One aspartate gives this site its character: it sits in an exposed loop of the target, and a cluster of binder side chains gathers around it. The target is a DUF1330 domain-containing protein from Hyphomicrobiales, and the binder is a nanobody. Every structure here is a computed model, and whether an edit strengthens or weakens binding is likewise a computational prediction that no experiment has checked.

Target sequence: MHLVQILLPRADNTGRPFGREDFDRVKEDLASRFDGVTAYLQAPAEGQWQDGEQSSTDEIVIFEVMVDDVDLPDWRKRRAELERRFRQDTVIARYMPMALL
Starting nanobody sequence: QVQLVETGGGSVQAGDSLTLSCAASERDDSISMYGWYRQVPGKEREPVAALIVKNDDPNYADSVEGRFTISRDNAKNTMYLRMSSLKPEDTAVYYCAAKFRLQLGNRYDYWGQGTQVTVSS

Predicted complex (target, then binder):
């Protein structure tokens, strides 16, 4: 069993915030295919130049999906679509082995 | 390690144009995005423009869209910010920045020292 994480920014690469509907769409797209989809808002760890007023543009939303098997071609395609939609050079998508207790 | 050096700053009048350059000390194929930021003393650094390397896809802050153009010359390891129709509110220190592919979101790994732009009315 694996945990897949997708990390998306709260704002585009020039600081324009995304709306709730943008993240709701990501959740809905994942939920149509997978069970156990969860979304979190996480503030980034503080860096020296990131201190101050721009903290909302550095926040991330984490989508987590639990799957038995990771279909790499499908997830790579999904990551590429998210890169286009969210105006990102790279969307971080990663997976790790996991087990439920 | 990449070093970034901005040049082309100066004093101009409102309505003028100015082009900033950002030279990288070496080519780094792991760089996936370049950015321009600006800072007025006593205020937070704000994004101005960004360029996604893989497809040369530019994006601009609302305050400069239609007036500023980000571009790069890959052969010279140089990024540019062409600023047109300058306004007094564009007065700031301008920084160029570069990001590794694996860095989260809009965080940048390399920053220049900055170049002053002053726009008089």
């Amino acid at each position: 069993m694996h945990l897949v994480q997708i990390l998306l920014p709260r704002a585009d690469n020039t600081g324009r915030p995304f709306g709730r509907e943008d993240f709701d769409r990501v959740k809905e797209d994942l939920a149509s295919r997978f069970d156990g989809v969860t979304a979190y808002l996480q503030a980034p760890a503080e860096g020296q130049w990131q201190d101050g007023e721009q903290s909302s543009t550095d926040e991330i939303v984490i989508f987590e999906v639990m799957v038995d098997d990771v279909d790499l071609p499908d997830w790579r395609k999904r990551r590429a679509e998210l890169e286009r939609r969210f105006r990102q050079d790279t969307v971080i998508a990663r997976y790790m082995p996991m087990a439920l207790l | 390690q990449v070093q970034l050096v901005e040049t082309g700053g100066g004093s101009v009048q409102a309505g003028d144009s100015l082009t900033l350059s950002c030279a990288a000390s070496e080519r780094d194929d792991s760089i996936s995005m370049y950015g321009w930021y600006r800072q007025v003393p006593g205020k937070e650094r704000e994004p101005v423009a960004a360029l996604i390397v893989k497809n040369d896809d530019p994006n601009y802050a609302d305050s400069v869209e239609g007036r500023f153009t980000i571009s790069r010359d890959n052969a010279k390891n140089t990024m540019y910010l062409r600023m047109s129709s300058l306004k007094p509110e564009d007065t700031a220190v301008y920084y160029c920045a570069a990001k590794f592919r694996l860095q989260l979101g809009n965080r940048y790994d390399y920053w220049g020292q900055g170049t002053q732009v002053t726009v008089s009315s």

Residues are numbered sequentially along each chain as shown. The aspartate is target Asp89. In the starting model, binder Ser32 and Met33 (CDR1), Ile52 and Lys54 (CDR2) and Lys99 (CDR3) all touch it, and Lys99 forms a salt bridge with it. Lys54 also pairs with target Glu83. Elsewhere the charges swap sides: binder Asp57 pairs with target Arg87, and framework residues Asp62 and Glu65 with target Arg16. CDR3 reaches a greasier patch, where binder Leu104 meets target Ile92. Each candidate below is built on the running best and compared with it.

The first candidate carries Asn59Ala, in CDR2. Computationally, it binds unfavorably compared with the running best, so the starting design stands. Asn59 hydrogen-bonds to target Asp12, Asn13, Thr14 and Arg16; alanine only grazes Thr14. The likely reason is the loss of a polar side chain among polar partners.

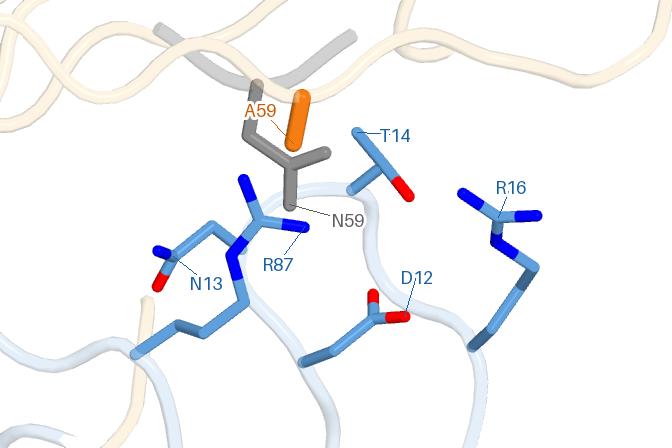
Asn59Ala near target Asp12, Asn13, Thr14, Arg16 and Arg87, with the old side chain in gray, the new one in orange and target residues in blue. Here and below, any dashes link polar atoms that lie close in one sampled model; some don't hold up in repeat predictions, and the text doesn't count them.

The next candidate combines three CDR3 edits: Leu104Val, Asn106Gln and Asp109Asn. Incorporating them is predicted to boost affinity, and the trio becomes the running best. Val104 now rests against target Leu7, Ile60 and Ile92, where leucine met only Ile92. Gln106 keeps a hydrogen bond to the backbone of Ala11 and adds one to Gln88, along with contact to Pro9 and Thr57. Residue 109 has no steady contact before or after. The longer amide at 106 may simply reach more partners, but nothing here separates the three edits.

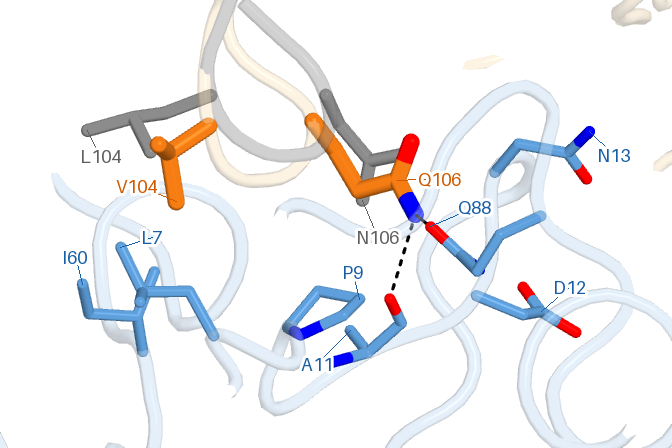
Asn106Gln and Leu104Val with target Leu7, Pro9, Ala11, Asp12, Asn13, Ile60 and Gln88.

Now CDR1, with Met33Arg. With this edit, the predicted association of binder and target seems to improve, and the edit is carried forward. Met33 only leans on target Asn13. Arg33 hydrogen-bonds to Asn13 and Gln88 and forms a salt bridge with Asp89. A positive charge beside an acid is a plausible source of the gain.

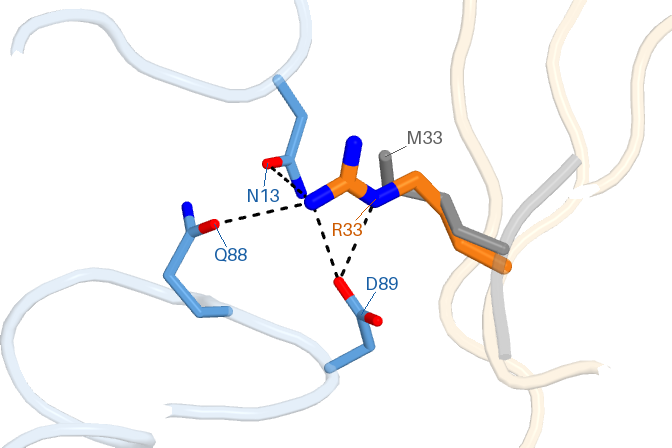
Met33Arg with target Asn13, Gln88 and Asp89.

Position 59 returns with Asn59His. By prediction, the change seems to do nothing, and the running best stays. In this background Asn59 has a single hydrogen bond, to target Asn13. Histidine gives it up but touches both Asn13 and Arg87, while neighboring Pro58 loses its backbone hydrogen bond to Arg87. Perhaps the gains and losses roughly cancel.

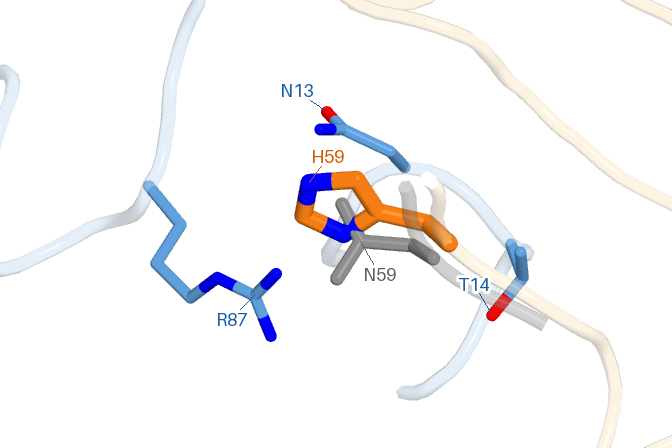
Asn59His with target Asn13, Thr14 and Arg87.

The next candidate makes three edits: Ile52His and Asn59Glu in CDR2, and Arg107Trp in CDR3. Computationally, it binds far less favorably than the running best, and it is set aside. Before the edits, Ile52 lies against target Gln88 and Asp89, Asn59 bonds to Asn13, and Arg107 pairs with Asp58. The model of the edited complex is too uncertain to read new contacts from, so the drop cannot be assigned to any one edit.

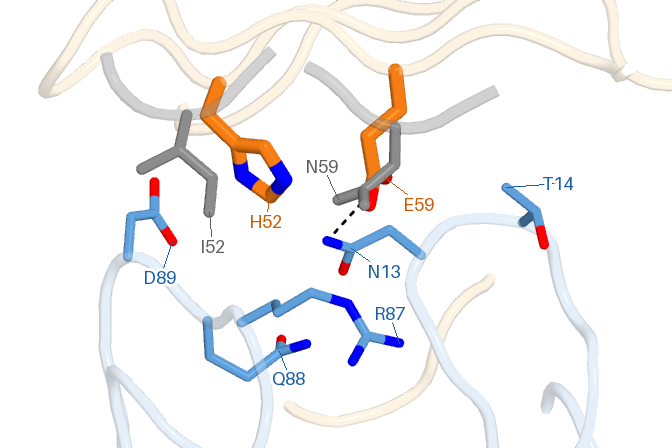
Ile52His and Asn59Glu with target Asn13, Thr14, Arg87, Gln88 and Asp89.

Arg101Lys, in CDR3, keeps the charge and changes the shape. Incorporating it is predicted to reduce affinity, and the running best stays. The backbone hydrogen bond from residue 101 to target Thr90 survives, as a bond that does not depend on the side chain can. What disappears is the side chain's contact with Thr90, perhaps because lysine is slimmer than arginine.

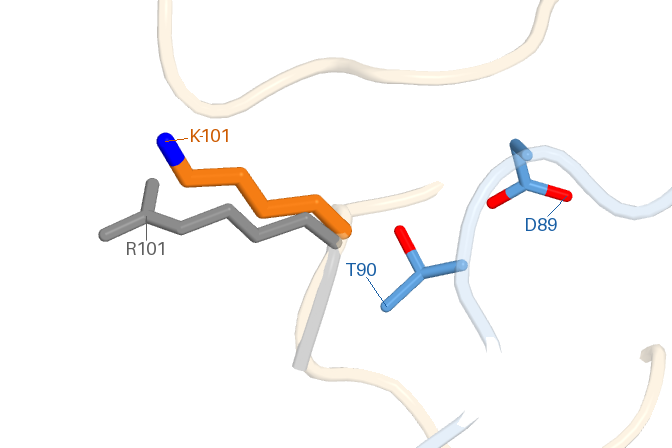
Arg101Lys with target Asp89 and Thr90.

Another triple follows: Lys54Thr in CDR2, with Gln106Lys and Arg107Phe in CDR3. With these edits, the predicted association seems to deteriorate, and none is kept. Thr54 loses the salt bridge to target Glu83, Phe107 loses the one to Asp58, and Lys106 gives up glutamine's hydrogen bonds to Asn13, Gln88 and the backbone of Ala11 and Asp12. Two lost charge pairs could well matter, but the three effects are not separated.

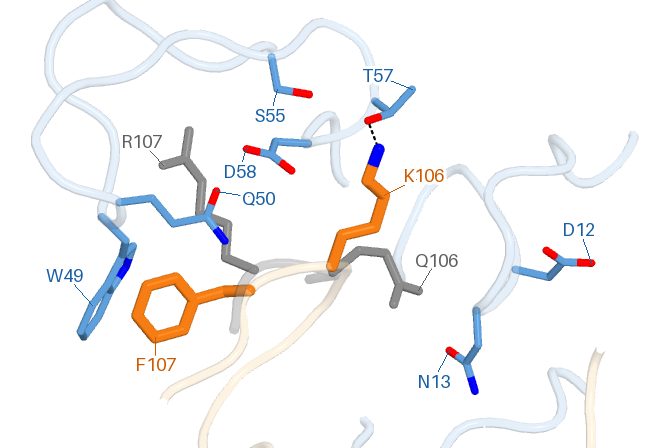
Gln106Lys and Arg107Phe with target Asp12, Asn13, Trp49, Gln50, Ser55, Thr57 and Asp58.

Asn59Ala comes up again, this time on a binder that already has Arg33, Val104, Gln106 and Asn109. Here the change seems to help, by prediction, and it joins the running best. In the original design Asn59 had four hydrogen-bonding partners; in this one it has only Asn13, so alanine probably gives up less. Ala50 now settles against Asn13, and Lys99 against Asp89. The same edit can be predicted to go either way, depending on its background.

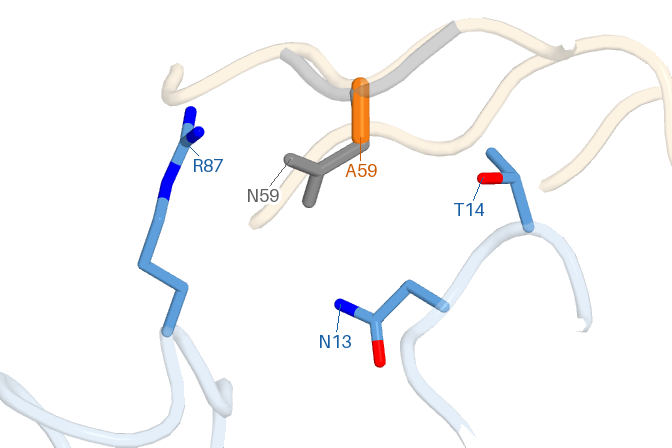
Asn59Ala with target Asn13, Thr14 and Arg87.

Lys99Leu tests a CDR3 charge. Computationally, the binder carrying it binds far less favorably than the running best, which stays. Lys99 forms a salt bridge with target Asp89; leucine merely brushes it. An uncharged side chain cannot replace that pairing, which probably accounts for much of the drop. Arg101 and Gln106 also lose contacts nearby.

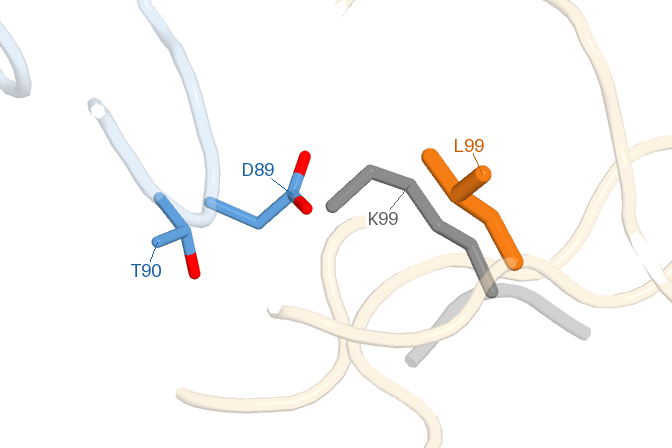
Lys99Leu with target Asp89 and Thr90.

The next candidate joins Arg33His, Ala59Tyr and Lys99Asn. Incorporating all three is predicted to reduce affinity by a large margin, and the running best is unchanged. Arg33 and Lys99 both pair with target Asp89 beforehand, so weakening that positive cluster is a reasonable suspect. The new pose is too unsure to show what replaces it, and the share due to Tyr59 is unknown.

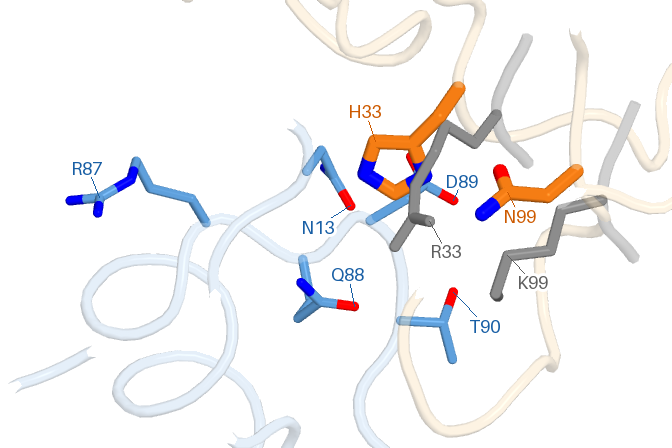
Arg33His and Lys99Asn with target Asn13, Arg87, Gln88, Asp89 and Thr90.

Ser32Asp puts an acid in CDR1. With it, the predicted association seems to deteriorate, and serine stays. Ser32 hydrogen-bonds to target Asp89; Asp32 instead sets a second negative charge beside it, and the likely repulsion fits the result. Arg33 loses its salt bridge to Asp89, although Arg101 gains one.

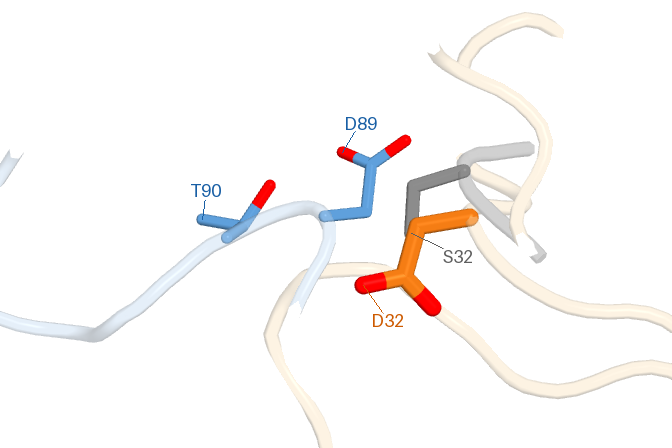
Ser32Asp with target Asp89 and Thr90.

Arg33Ser shortens the CDR1 arginine to a small polar residue. The change seems to hurt, and the predicted loss is large; arginine is retained. Ser33 has no steady contact with the target, so the hydrogen bonds to Asn13 and Gln88 and the salt bridge to Asp89 all go. Ser32 and Lys99 lose their hold on Asp89 too. Losing the charge is the simplest explanation.

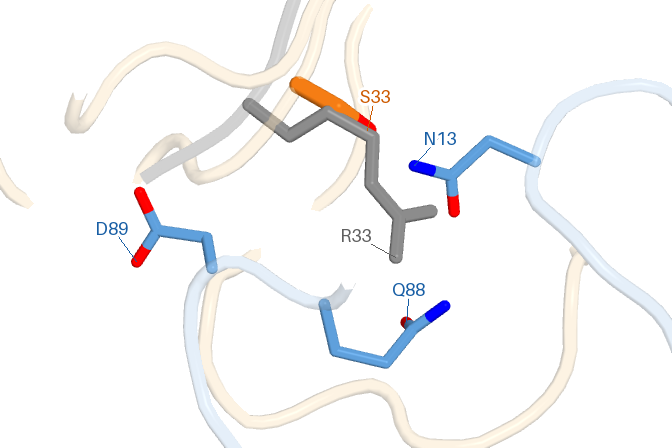
Arg33Ser with target Asn13, Gln88 and Asp89.

Arg33His asks whether an aromatic, more weakly basic side chain can do the same job. Computationally, this binder also binds far less favorably than the running best, which stands. His33 keeps a hydrogen bond to target Asn13 but reaches neither Gln88 nor Asp89. Histidine is mostly uncharged at neutral pH, so it is probably a poor partner for the acid. Lys99 again loses its salt bridge to Asp89.

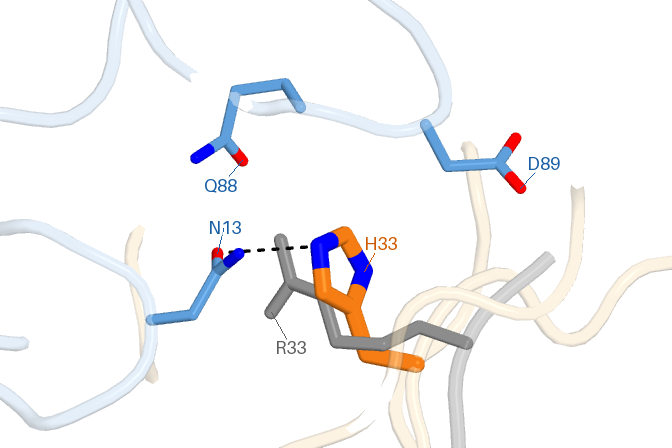
Arg33His with target Asn13, Gln88 and Asp89.

Gly105Ala adds one methyl group in CDR3. Incorporating it is predicted to reduce affinity by a large margin, and glycine stays. Gly105 grazes target Pro9 and Ile60, whereas Ala105 sits against Asp58. Farther away, Lys54 loses its salt bridge to Glu83, and Ile52 its contact with Gln88. The extra bulk may shift the loop, though the contacts alone do not prove it.

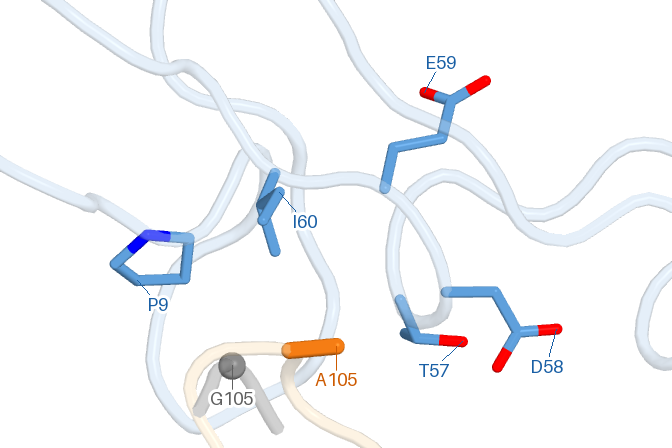
Gly105Ala with target Pro9, Thr57, Asp58, Glu59 and Ile60.

Arg33Glu, Ile52Leu and Gln106Asn arrive together. With them, the predicted association seems to deteriorate badly, and all three are dropped. Glu33 touches only target Asn13, Leu52 makes just slight contact, and Asn106 keeps the hydrogen bonds to the Ala11 and Asp12 backbone but loses those to Asn13 and Gln88. Reversing the charge near Asp89 is a likely contributor; the other two shares are unresolved.

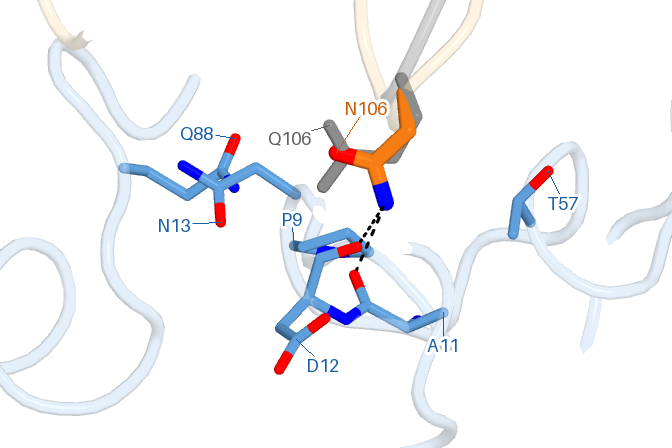
Gln106Asn with target Pro9, Ala11, Asp12, Asn13, Thr57 and Gln88.

Gln106Leu isolates the CDR3 amide. The change seems to hurt, by prediction, and glutamine stays. Leu106 still touches target Asn13 and Thr57, but it cannot form glutamine's side-chain hydrogen bonds to Asn13, Gln88 and the backbone of Ala11 and Asp12. A nonpolar side chain probably suits this polar surroundings poorly.

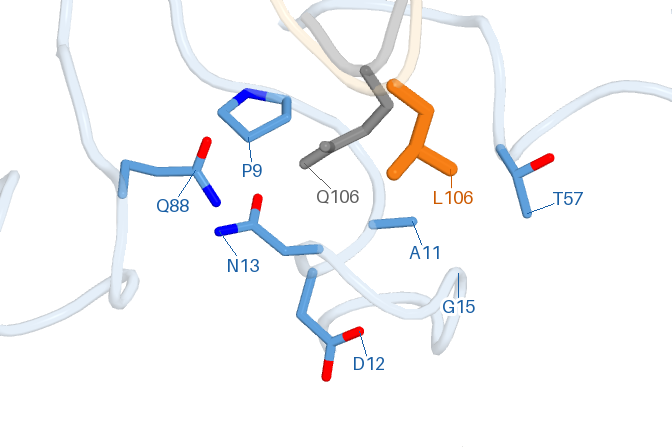
Gln106Leu with target Pro9, Ala11, Asp12, Asn13, Gly15, Thr57 and Gln88.

Leu102Tyr sits near the tip of CDR3. Computationally, the binder carrying it binds comparably to the running best, and the edit is not adopted. Both side chains make only glancing contact with target Ile92, so there is little here to win or lose. Ala50 does lose its contact with Asn13, without a visible effect on the prediction.

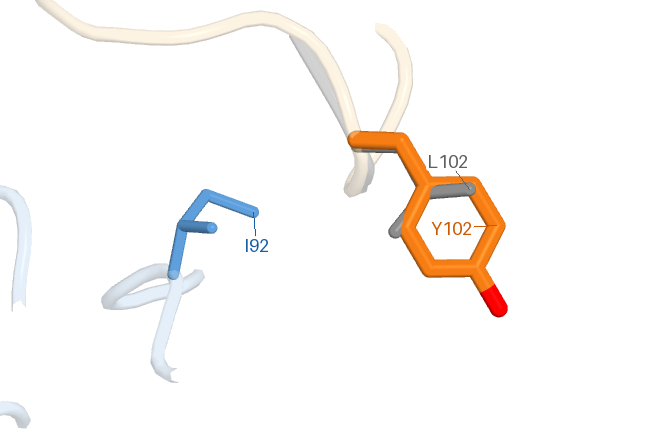
Leu102Tyr with target Ile92.

Ile52Arg puts a charge in the middle of CDR2. Incorporating it is predicted to reduce affinity by a large margin, and isoleucine stays. Ile52 lies against target Gln88 and Asp89. The edited complex has no dependable model, so its contacts cannot explain the drop; a bulky charge in place of a compact nonpolar side chain may not fit.

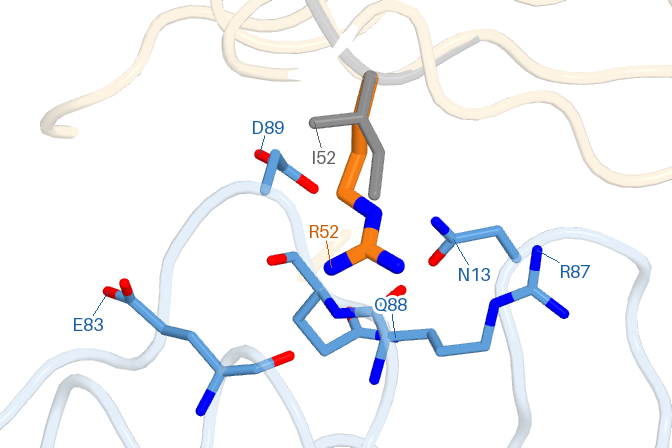
Ile52Arg, laid onto the earlier design's pose, with target Asn13, Glu83, Arg87, Gln88 and Asp89.

The overall best is therefore the design with Met33Arg, Asn59Ala, Leu104Val, Asn106Gln and Asp109Asn. It is predicted to bind far better than the starting nanobody, with moderate confidence in its modeled interface.

Final nanobody sequence: QVQLVETGGGSVQAGDSLTLSCAASERDDSISRYGWYRQVPGKEREPVAALIVKNDDPAYADSVEGRFTISRDNAKNTMYLRMSSLKPEDTAVYYCAAKFRLQVGQRYNYWGQGTQVTVSS

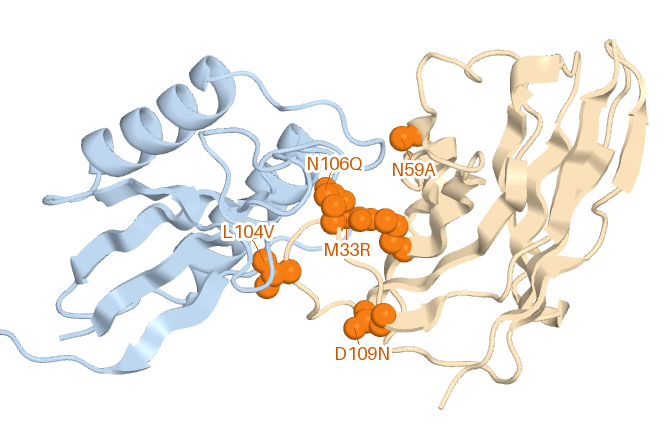
The whole final complex, with the target in pale blue, the binder in pale orange and the side chains that differ from the start as orange spheres.

What does this target want from a binder? Above all, the predictions favor positive charge around target Asp89. Arginine at binder position 33 is preferred to methionine, serine and histidine, and glutamate fares badly in company. Lysine at 99 is strongly preferred to leucine. Serine suits position 32, where an added acid is unfavorable.

Around target Asn13, Gln88 and the Ala11–Asp12 backbone, position 106 wants a polar, uncharged side chain long enough to reach them. Glutamine is favored over leucine; asparagine and lysine were tried only alongside other edits, so their own effects remain uncertain. Arginine at 101 is preferred to lysine for its contact with Thr90, and glycine at 105 to alanine.

At position 52, keep isoleucine and avoid arginine; histidine and leucine appeared only in losing combinations. Valine at 104 suits the greasy patch of Leu7 and Ile60, though its separate benefit is unproven, as is the value of Lys54 opposite Glu83. Position 102 looks tolerant. Position 59 depends on context: asparagine is favored in the original binder, alanine once the rest of the interface has changed. The predictions therefore favor retesting an edit whenever its surroundings change.